# Substitutions in a minibinder against allophanate hydrolase subunit 1

Target, allophanate hydrolase subunit 1 from Pseudomonadota: MTDRITISAMGDAGLLLDAAQGAFDDAIQARLHAMAATLRGTGGITETVPGMNNLMIRVAPDRLPPDRAEALLRDLWASATPQPQAGRLIEIPVIYAGRRAEDFDAWAQEAGLTADAAIAAHSGATYSVAAVGAMPGFGYLSGLDPRLARPRRKSPRASVPAGAVIIGGAQAGVMPITAPSGWHIIGMTDVPLFDPAADPPCLFAPGDRVRFTVAGIAR

Starting binder: HPLRPIEISVKRAGNTVYIGIRYVGEDAVVVFVTIKRYRDNEGRIMYRLVVNDAYEETSYTYISDSLEEILREMLEELDKLGLIRLRH

Backbone model:
């Protein structure tokens, strides 16, 4: 049951390994990230794109025919073991609470925690970037303390600023681009998540580790 | 009414950022976005946004010296194309 996967050959050069089995599974995600790292070093693989409990690859068919690529994916899945994350650590300084963090008080109250305890739980965790989606630079961060989880707002805000430190369901995140969102705002950072002048332009990549540090607590 | 899940790839080559958008489970890019950073004749930093719909073979182009405007226009176009939801 836990090893059930589907591999779909899509178009002339793409393959999707789907390992999803209901709710998001961190062990599956770690296994897929380990596979992606191995695949990036494999001749004939032109692209690896981890998604939420899935992995898409593209191949150069003249170097790695799709049937060989499918066999490779199955072999790697069968032999992969969850490994400690080897991704780089990104530290994000956060100013928690205050006028700009409109949801902080309600978020801590719903968690049954004092403000300080909620901050300690959020900043004390090491998160993993599970996938990048929704908009450029938006990293879905797994590893949130379950007490801090909170369903998206029923009425999304019309404008959540870039740099908002946010909670949506069981995921943590940072808003990369000012846009409407139903994620709860608990703090702010000045670190840019998407910068077209940067190389790479997105701060987050799948497999990166993230830690939030307390730069301040606003009133 | 939930949107179909998407996956986004982002690469930079030189002064151009390339953004490919696919539906989860599909290998074809449905929308391709470029953002080119350049200097105009007066030395100002400018940005050119192009949003290409691969199936309708249409494009949207926007030029500004404001990265914030470029990013807002990009998200507005993606919303118009049904790939993200900015309004309810």
């Amino acid at each position: 049951m836990t090893d059930r996967i589907t591999i779909s050959a899509m178009g002339d050069a793409g393959l999707l390994l789907d390992a999803a089995q209901g709710a998001f599974d961190d062990a599956i995600q770690a296994r897929l990230h380990a596979m992606a790292a191995t695949l990036r070093g494999t001749g004939g693989i032109t692209e690896t794109v981890p998604g939420m409990n899935n992995l898409m690859i593209r191949v150069a068919p003249d170097r790695l025919p799709p049937d060989r690529a499918e066999a490779l994916l199955r072999d790697l899945w069968a032999s992969a073991t969850p490994q400690p994350q080897a991704g780089r650590l990104i530290e994000i300084p956060v100013i928690y609470a205050g006028r700009r963090a409109e949801d902080f008080d309600a978020w801590a109250q719903e968690a049954g925690l004092t403000a300080d305890a909620a901050i300690a739980a959020h900043s004390g965790a090491t998160y993993s970037v599970a996938a990048v989606g929704a908009m450029p630079g938006f990293g879905y961060l797994s590893g949130l303390d379950p007490r801090l989880a909170r369903p998206r707002r029923k009425s999304p805000r019309a404008s959540v600023p870039a740099g908002a430190v946010i909670i949506g369901g069981a995921q943590a995140g940072v808003m990369p681009i000012t846009a409407p969102s139903g994620w709860h705002i608990i703090g702010m950072t000045d670190v840019p998540l998407f910068d077209p002048a940067a190389d790479p332009p997105c701060l987050f990549a799948p497999g990166d580790r993230v830690r939030f540090t307390v730069a301040g607590i606003a009133r | 009414h939930p949107l179909r899940p998407i996956e986004i790839s982002v690469k930079r080559a030189g002064n151009t950022v390339y953004i490919g958008i696919r539906y989860v489970g599909e290998d074809a890019v449905v929308v391709f976005v470029t953002i080119k950073r350049y200097r105009d004749n007066e030395g100002r930093i400018m940005y050119r946004l192009v949003v290409n719909d691969a199936y309708e073979e249409t494009s949207y182009t926007y030029i500004s010296d404001s990265l914030e405007e470029i990013l807002r226009e990009m998200l507005e176009e993606l919303d118009k194309l049904g790939l993200i939801r900015l309004r309810h």

All structures and binding outcomes here are computed predictions, not experimental measurements.

## Glu7→Thr

Glu7→Thr: predicted binding improves over the starting design. On the binder's first strand, Glu7 only grazes target Val49, Gly51 and Asn54, whereas threonine settles against Val49. A short, branched side chain suits a strand and plausibly makes a better neighbour for valine than a carboxylate does. Binder Ile8 and Ile19 lose contact with target Gly133 and Pro136, respectively, and binder Arg22 loses its salt bridge to target Glu47. Even so, this variant becomes the incumbent, the design on which the next substitution is made.

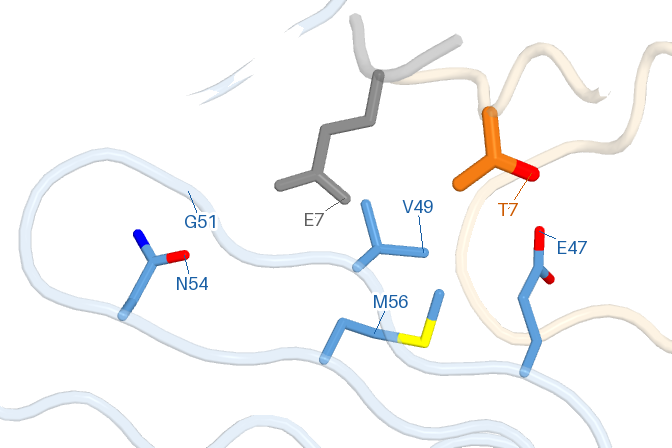
Glu7→Thr, with the old side chain in gray, the new one in orange, and target Glu47, Val49, Gly51, Asn54 and Met56 in blue. Each close-up shows one of several predicted models, with close polar atoms joined by dashes; only those that persist from model to model count as bonds in the text.

## Val17→Leu

Benchmarked against the incumbent, the Val17→Leu variant ranks lower for predicted binding. Both side chains reach from the second strand to target Phe194, Pro196 and Pro201. Binder Arg22 regains its salt bridge to target Glu47, but binder Arg12 comes away from target Pro201. The longer leucine may crowd a patch that valine already fits. Val17 stays.

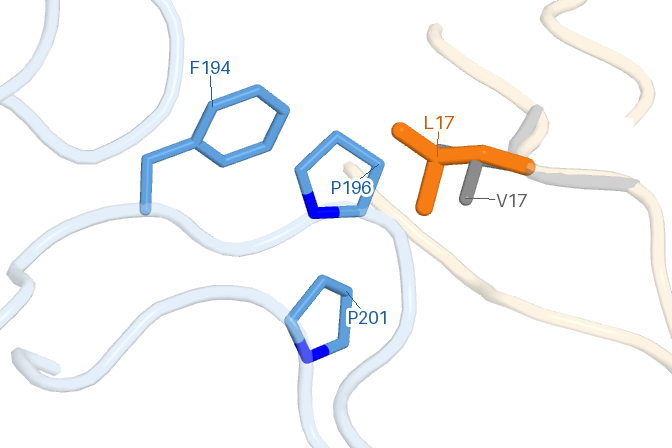
Val17→Leu beside target Phe194, Pro196 and Pro201, with the old binder laid onto the new pose.

## Arg37→Glu

The Arg37→Glu substitution seems to hurt modelled binding. Arginine on the third strand rests against target Ala197, which glutamate hardly reaches. Binder Arg12 trades its salt bridge with target Asp199 for a hydrogen bond to the backbone of target Pro196. Binder Val17 loses target Phe194, although binder Ile8 recovers target Gly133. A shorter, negative side chain may be poorly suited to a target loop that already carries Asp199. Arg37 is retained.

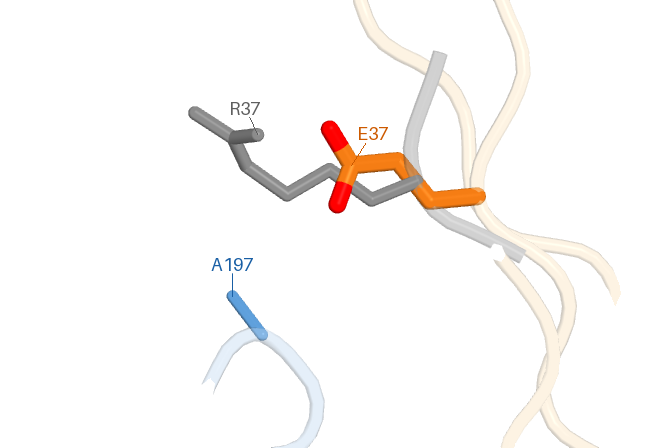
Arg37→Glu beside target Ala197.

## Phe32→Met

Predicted affinity for Phe32→Met: an improvement over the incumbent. Neither residue at this third-strand position keeps up a contact with the target. Elsewhere, binder Ile19 regains target Pro136, and binder Glu26 comes to lie against target Gly11. Flexible methionine may let the binder's sheet settle differently, but no direct contact explains the gain. Met32 is carried forward with Thr7.

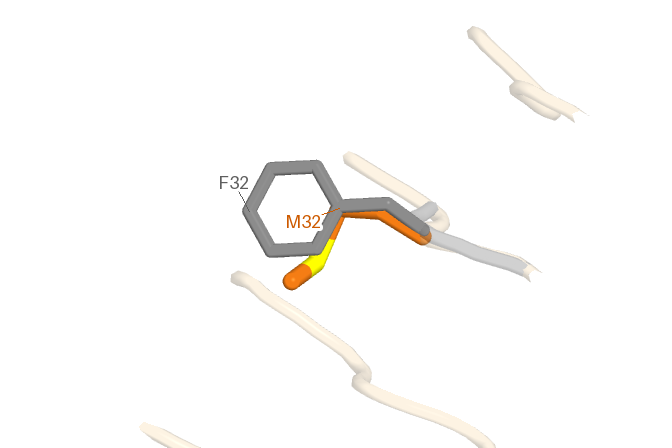
Phe32→Met, with no target residue close enough to be drawn.

## Leu67→Asn

Leu67→Asn: predicted binding deteriorates versus the incumbent. This helix position touches target Pro196 with either side chain, and binder Arg12 and Ile35 also pick up contacts with that proline. However, binder Val17 loses target Phe194, binder Glu26 loses target Gly11, and the backbone hydrogen bond between binder Gly25 and target Gly14 disappears. A polar amide is probably a poorer match than leucine for the nonpolar proline ring. Leu67 stays.

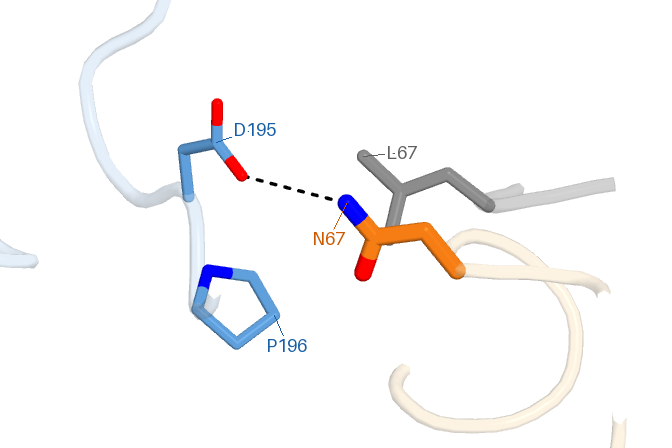
Leu67→Asn beside target Asp195 and Pro196.

## Leu67→Tyr

Against the incumbent, the Leu67→Tyr variant ranks far lower for predicted binding. Leucine sits against target Pro196, but the tyrosine variant cannot be placed reliably on the target, so its contacts are unknown. Together with the asparagine result, this suggests that the position needs a nonpolar side chain of moderate size. The incumbent is unchanged.

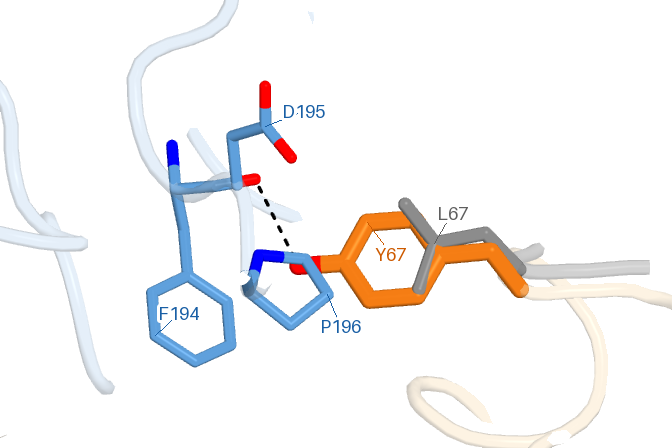
Leu67→Tyr with target Phe194, Asp195 and Pro196.

## Val24→Pro

The Val24→Pro substitution seems to help predicted binding. Both residues lean on target Met10 from the loop after the binder's second strand. The new contacts arise elsewhere: binder Glu26 meets target Asp12, and binder Tyr47 meets target Pro196. Proline restricts the backbone, so it may hold the loop in a useful shape while preserving the nonpolar contact. Pro24 joins Thr7 and Met32 in the incumbent.

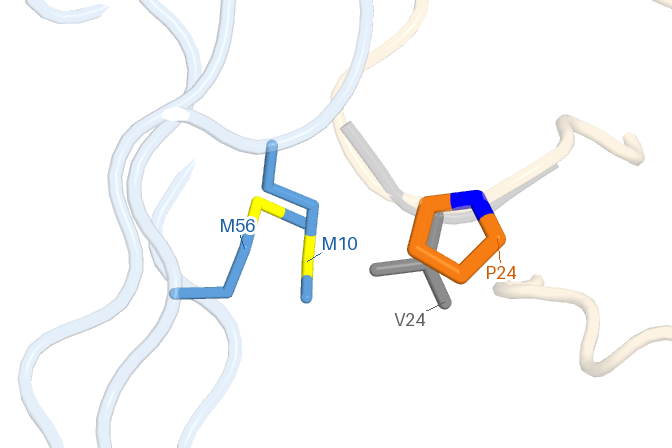
Val24→Pro beside target Met10 and Met56.

## Glu68→Leu

Computed affinity for Glu68→Leu: no clear departure from the incumbent. Glutamate on the binder's helix only brushes target Thr178, and leucine finds no lasting partner on the target. The variant adopts a different pose, which makes the tie hard to interpret from local contacts. Glu68 is kept.

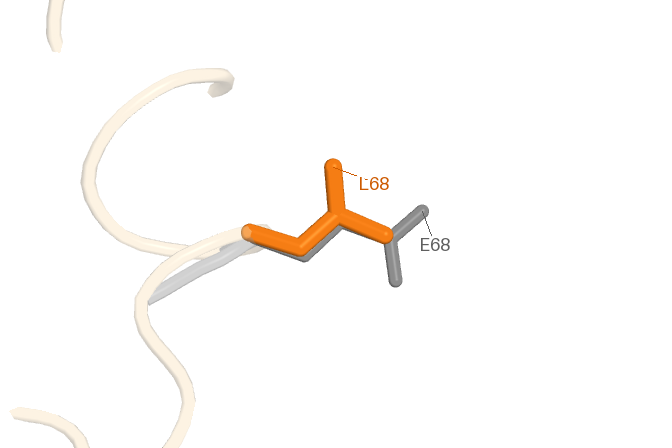
Glu68→Leu, with the old binder laid onto the new pose and no target residue near enough to be drawn.

## Glu26→Asp

Glu26→Asp: predicted binding holds about steady versus the incumbent. In the binder's loop, glutamate lies against target Gly11 and Asp12 and hydrogen-bonds to the Asp12 backbone, despite their like charges. Aspartate gives up Gly11 but keeps the same interactions with Asp12. This suggests that the extra reach of glutamate matters little while the hydrogen bond survives. Glu26 remains.

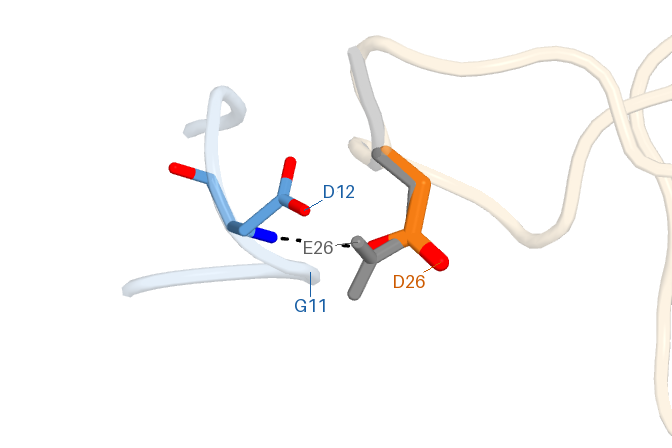
Glu26→Asp beside target Gly11 and Asp12.

## Lys11→Tyr

Benchmarked against the incumbent, the Lys11→Tyr variant ranks about equally for predicted binding. From the first strand, both side chains make only glancing contact with target Pro201. The position appears too peripheral for an aromatic ring to add useful packing, and Lys11 is kept.

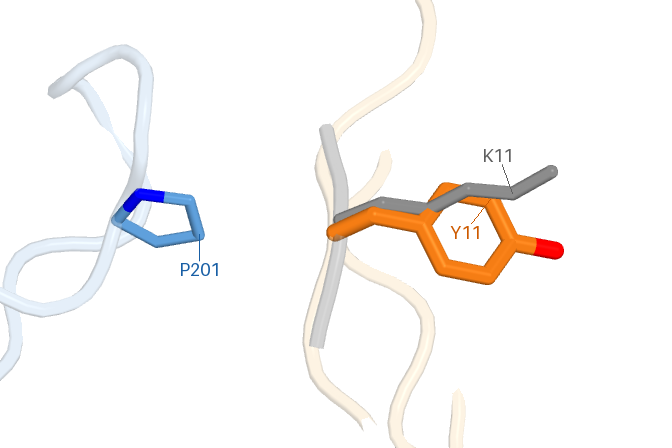
Lys11→Tyr beside target Pro201.

## Val17→Phe

The Val17→Phe substitution seems to hurt computed binding. Valine nestles among target Phe194, Pro196 and Pro201, whereas phenylalanine holds no stable contact with the target and the binder takes a different pose. As with leucine, the likely difficulty is that a larger side chain does not fit this patch, however hydrophobic it is. Val17 stays.

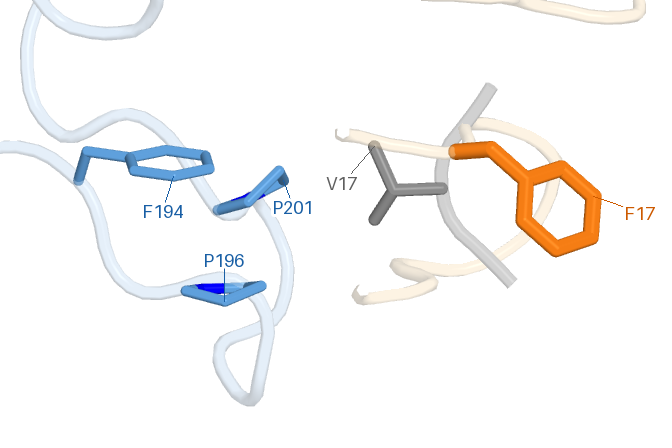
Val17→Phe with target Phe194, Pro196 and Pro201.

## Leu75→Gln

Predicted affinity for Leu75→Gln: a decline from the incumbent. Leucine on the helix presses against target Ile177, while glutamine contacts target Ala179 instead. Binder Leu71 also loses Ile177, binder Leu86 moves from target Pro180 to Ala134, and binder Ile84 picks up target Met135. These new contacts apparently do not make up for losing the leucines' hydrophobic cover over Ile177. Leu75 is retained.

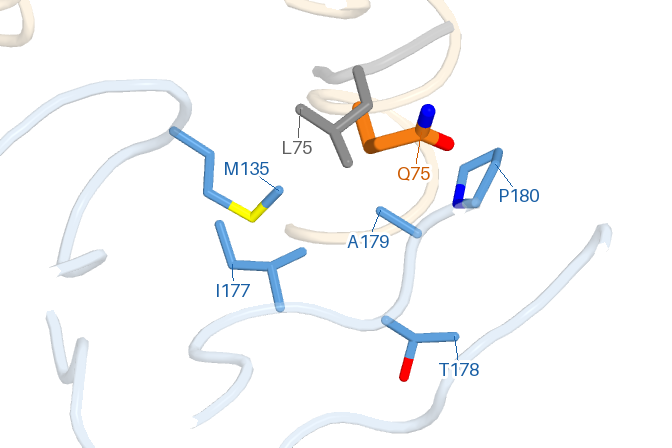
Leu75→Gln with target Met135, Ile177, Thr178, Ala179 and Pro180.

## Glu26→Phe

Glu26→Phe: predicted binding deteriorates sharply versus the incumbent. The contacts with target Gly11 and Asp12 vanish, and the ring merely skims target Met10. As the pose shifts, binder Ile8, Arg22 and Pro24 separate from target Met135, Arg58 and Met10, respectively, while binder Leu75 gains target Met135 and binder Ile84 gains target Ala134. Since aspartate is tolerated, the position probably needs a side chain that can hydrogen-bond to the target backbone, which phenylalanine cannot. Glu26 stays.

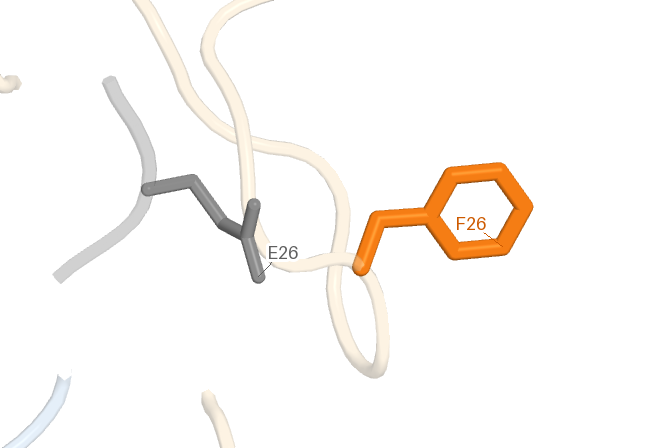
Glu26→Phe, with the old binder laid onto the new pose and no target residue within drawing range.

## Arg22→Pro

Compared with the incumbent, the Arg22→Pro variant ranks far lower for predicted binding. Arginine on the second strand lies along target Arg58 despite their shared positive charge, while proline scarcely reaches target Met10. The pose shifts, binder Pro24 leaves Met10, and binder Gly25 loses its backbone hydrogen bonds to target Ala13 and Gly14. New contacts from binder Arg4, Pro5 and Ser9 to target Asp18, Met52 and Glu47, respectively, do not compensate. Proline lacks a backbone NH and may distort the strand, displacing the loop that follows. Arg22 is kept.

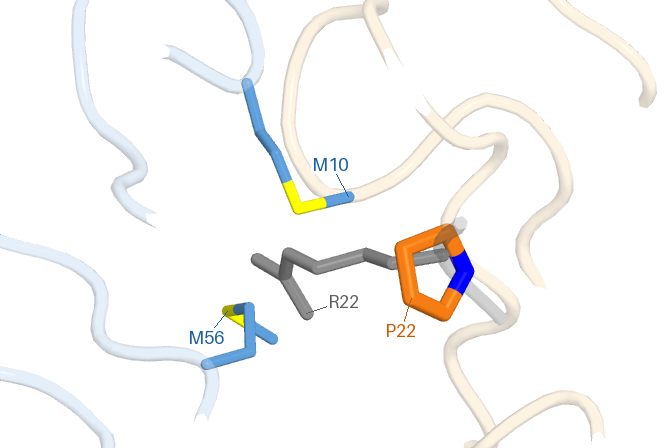
Arg22→Pro near target Met10 and Met56, with the old binder laid onto the new pose.

## Val17→Met

The Val17→Met substitution seems to hurt predicted binding severely. Where valine meets target Phe194, Pro196 and Pro201, methionine yields no trustworthy model of the complex from which to read contacts. Leucine, phenylalanine and methionine all extend farther than valine and lack its strand-favoring β-branch, so either feature could underlie their declines. Val17 remains.

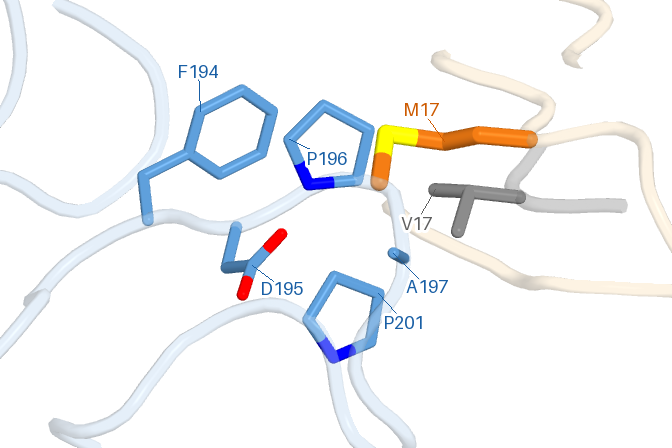
Val17→Met with target Phe194, Asp195, Pro196, Ala197 and Pro201.

## The resulting design

The best design overall carries Glu7→Thr, Val24→Pro and Phe32→Met. It ranks far above the starting binder for predicted binding, and its interface is modelled with confidence.

Final binder: HPLRPITISVKRAGNTVYIGIRYPGEDAVVVMVTIKRYRDNEGRIMYRLVVNDAYEETSYTYISDSLEEILREMLEELDKLGLIRLRH

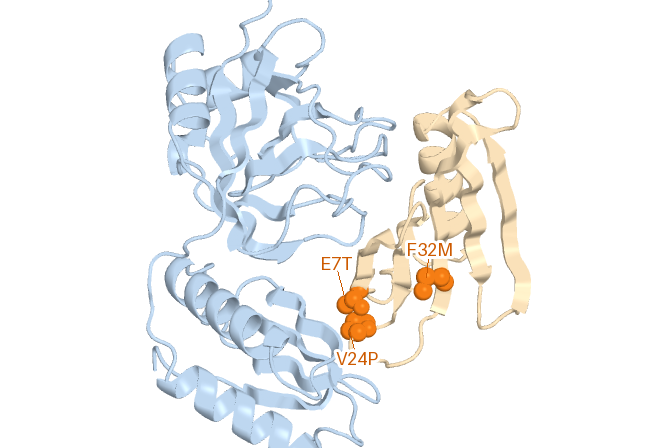
The whole final complex, with the target in pale blue, the binder in pale orange and the side chains that differ from the start as orange spheres.

## What this target wants from a binder

The predictions favor closely fitted nonpolar side chains against the target loop from Phe194 to Cys202. Binder Val17 sits among target Phe194, Pro196 and Pro201, with binder Val10, Ile35, Tyr47 and Leu67 covering more of the same loop. Among the residues tried, position 17 prefers compact valine and position 67 prefers leucine. Binder Arg12 hydrogen-bonds to the backbone of target Ala197 and Ala198, and arginine is favored over glutamate at binder position 37.

Nonpolar contact continues along the helix, where binder Leu71 and Leu75 cover target Ile177 and binder Met74 joins the strand residue Ile19 on target Pro136. Binder Ile8 and Leu86 extend this surface to target Met135 and Pro180, respectively.

Along target Met10 to Gly14, the models favor loop shape and hydrogen bonding. Binder Pro24 rests on Met10, binder Gly25 pairs with the target backbone, and either glutamate or aspartate at binder position 26 bonds to the backbone of target Asp12. Binder Asp27 adds a salt bridge to target Arg58. Elsewhere, binder Thr7 is favored beside target Val49, and binder Met32 appears to help indirectly.

The predictions argue against larger side chains at binder position 17, polar amides at 67 or 75, aromatic rings at 26 or 67, and a negative charge at 37. Proline is favored in the loop at 24 but is best avoided in the strand at 22.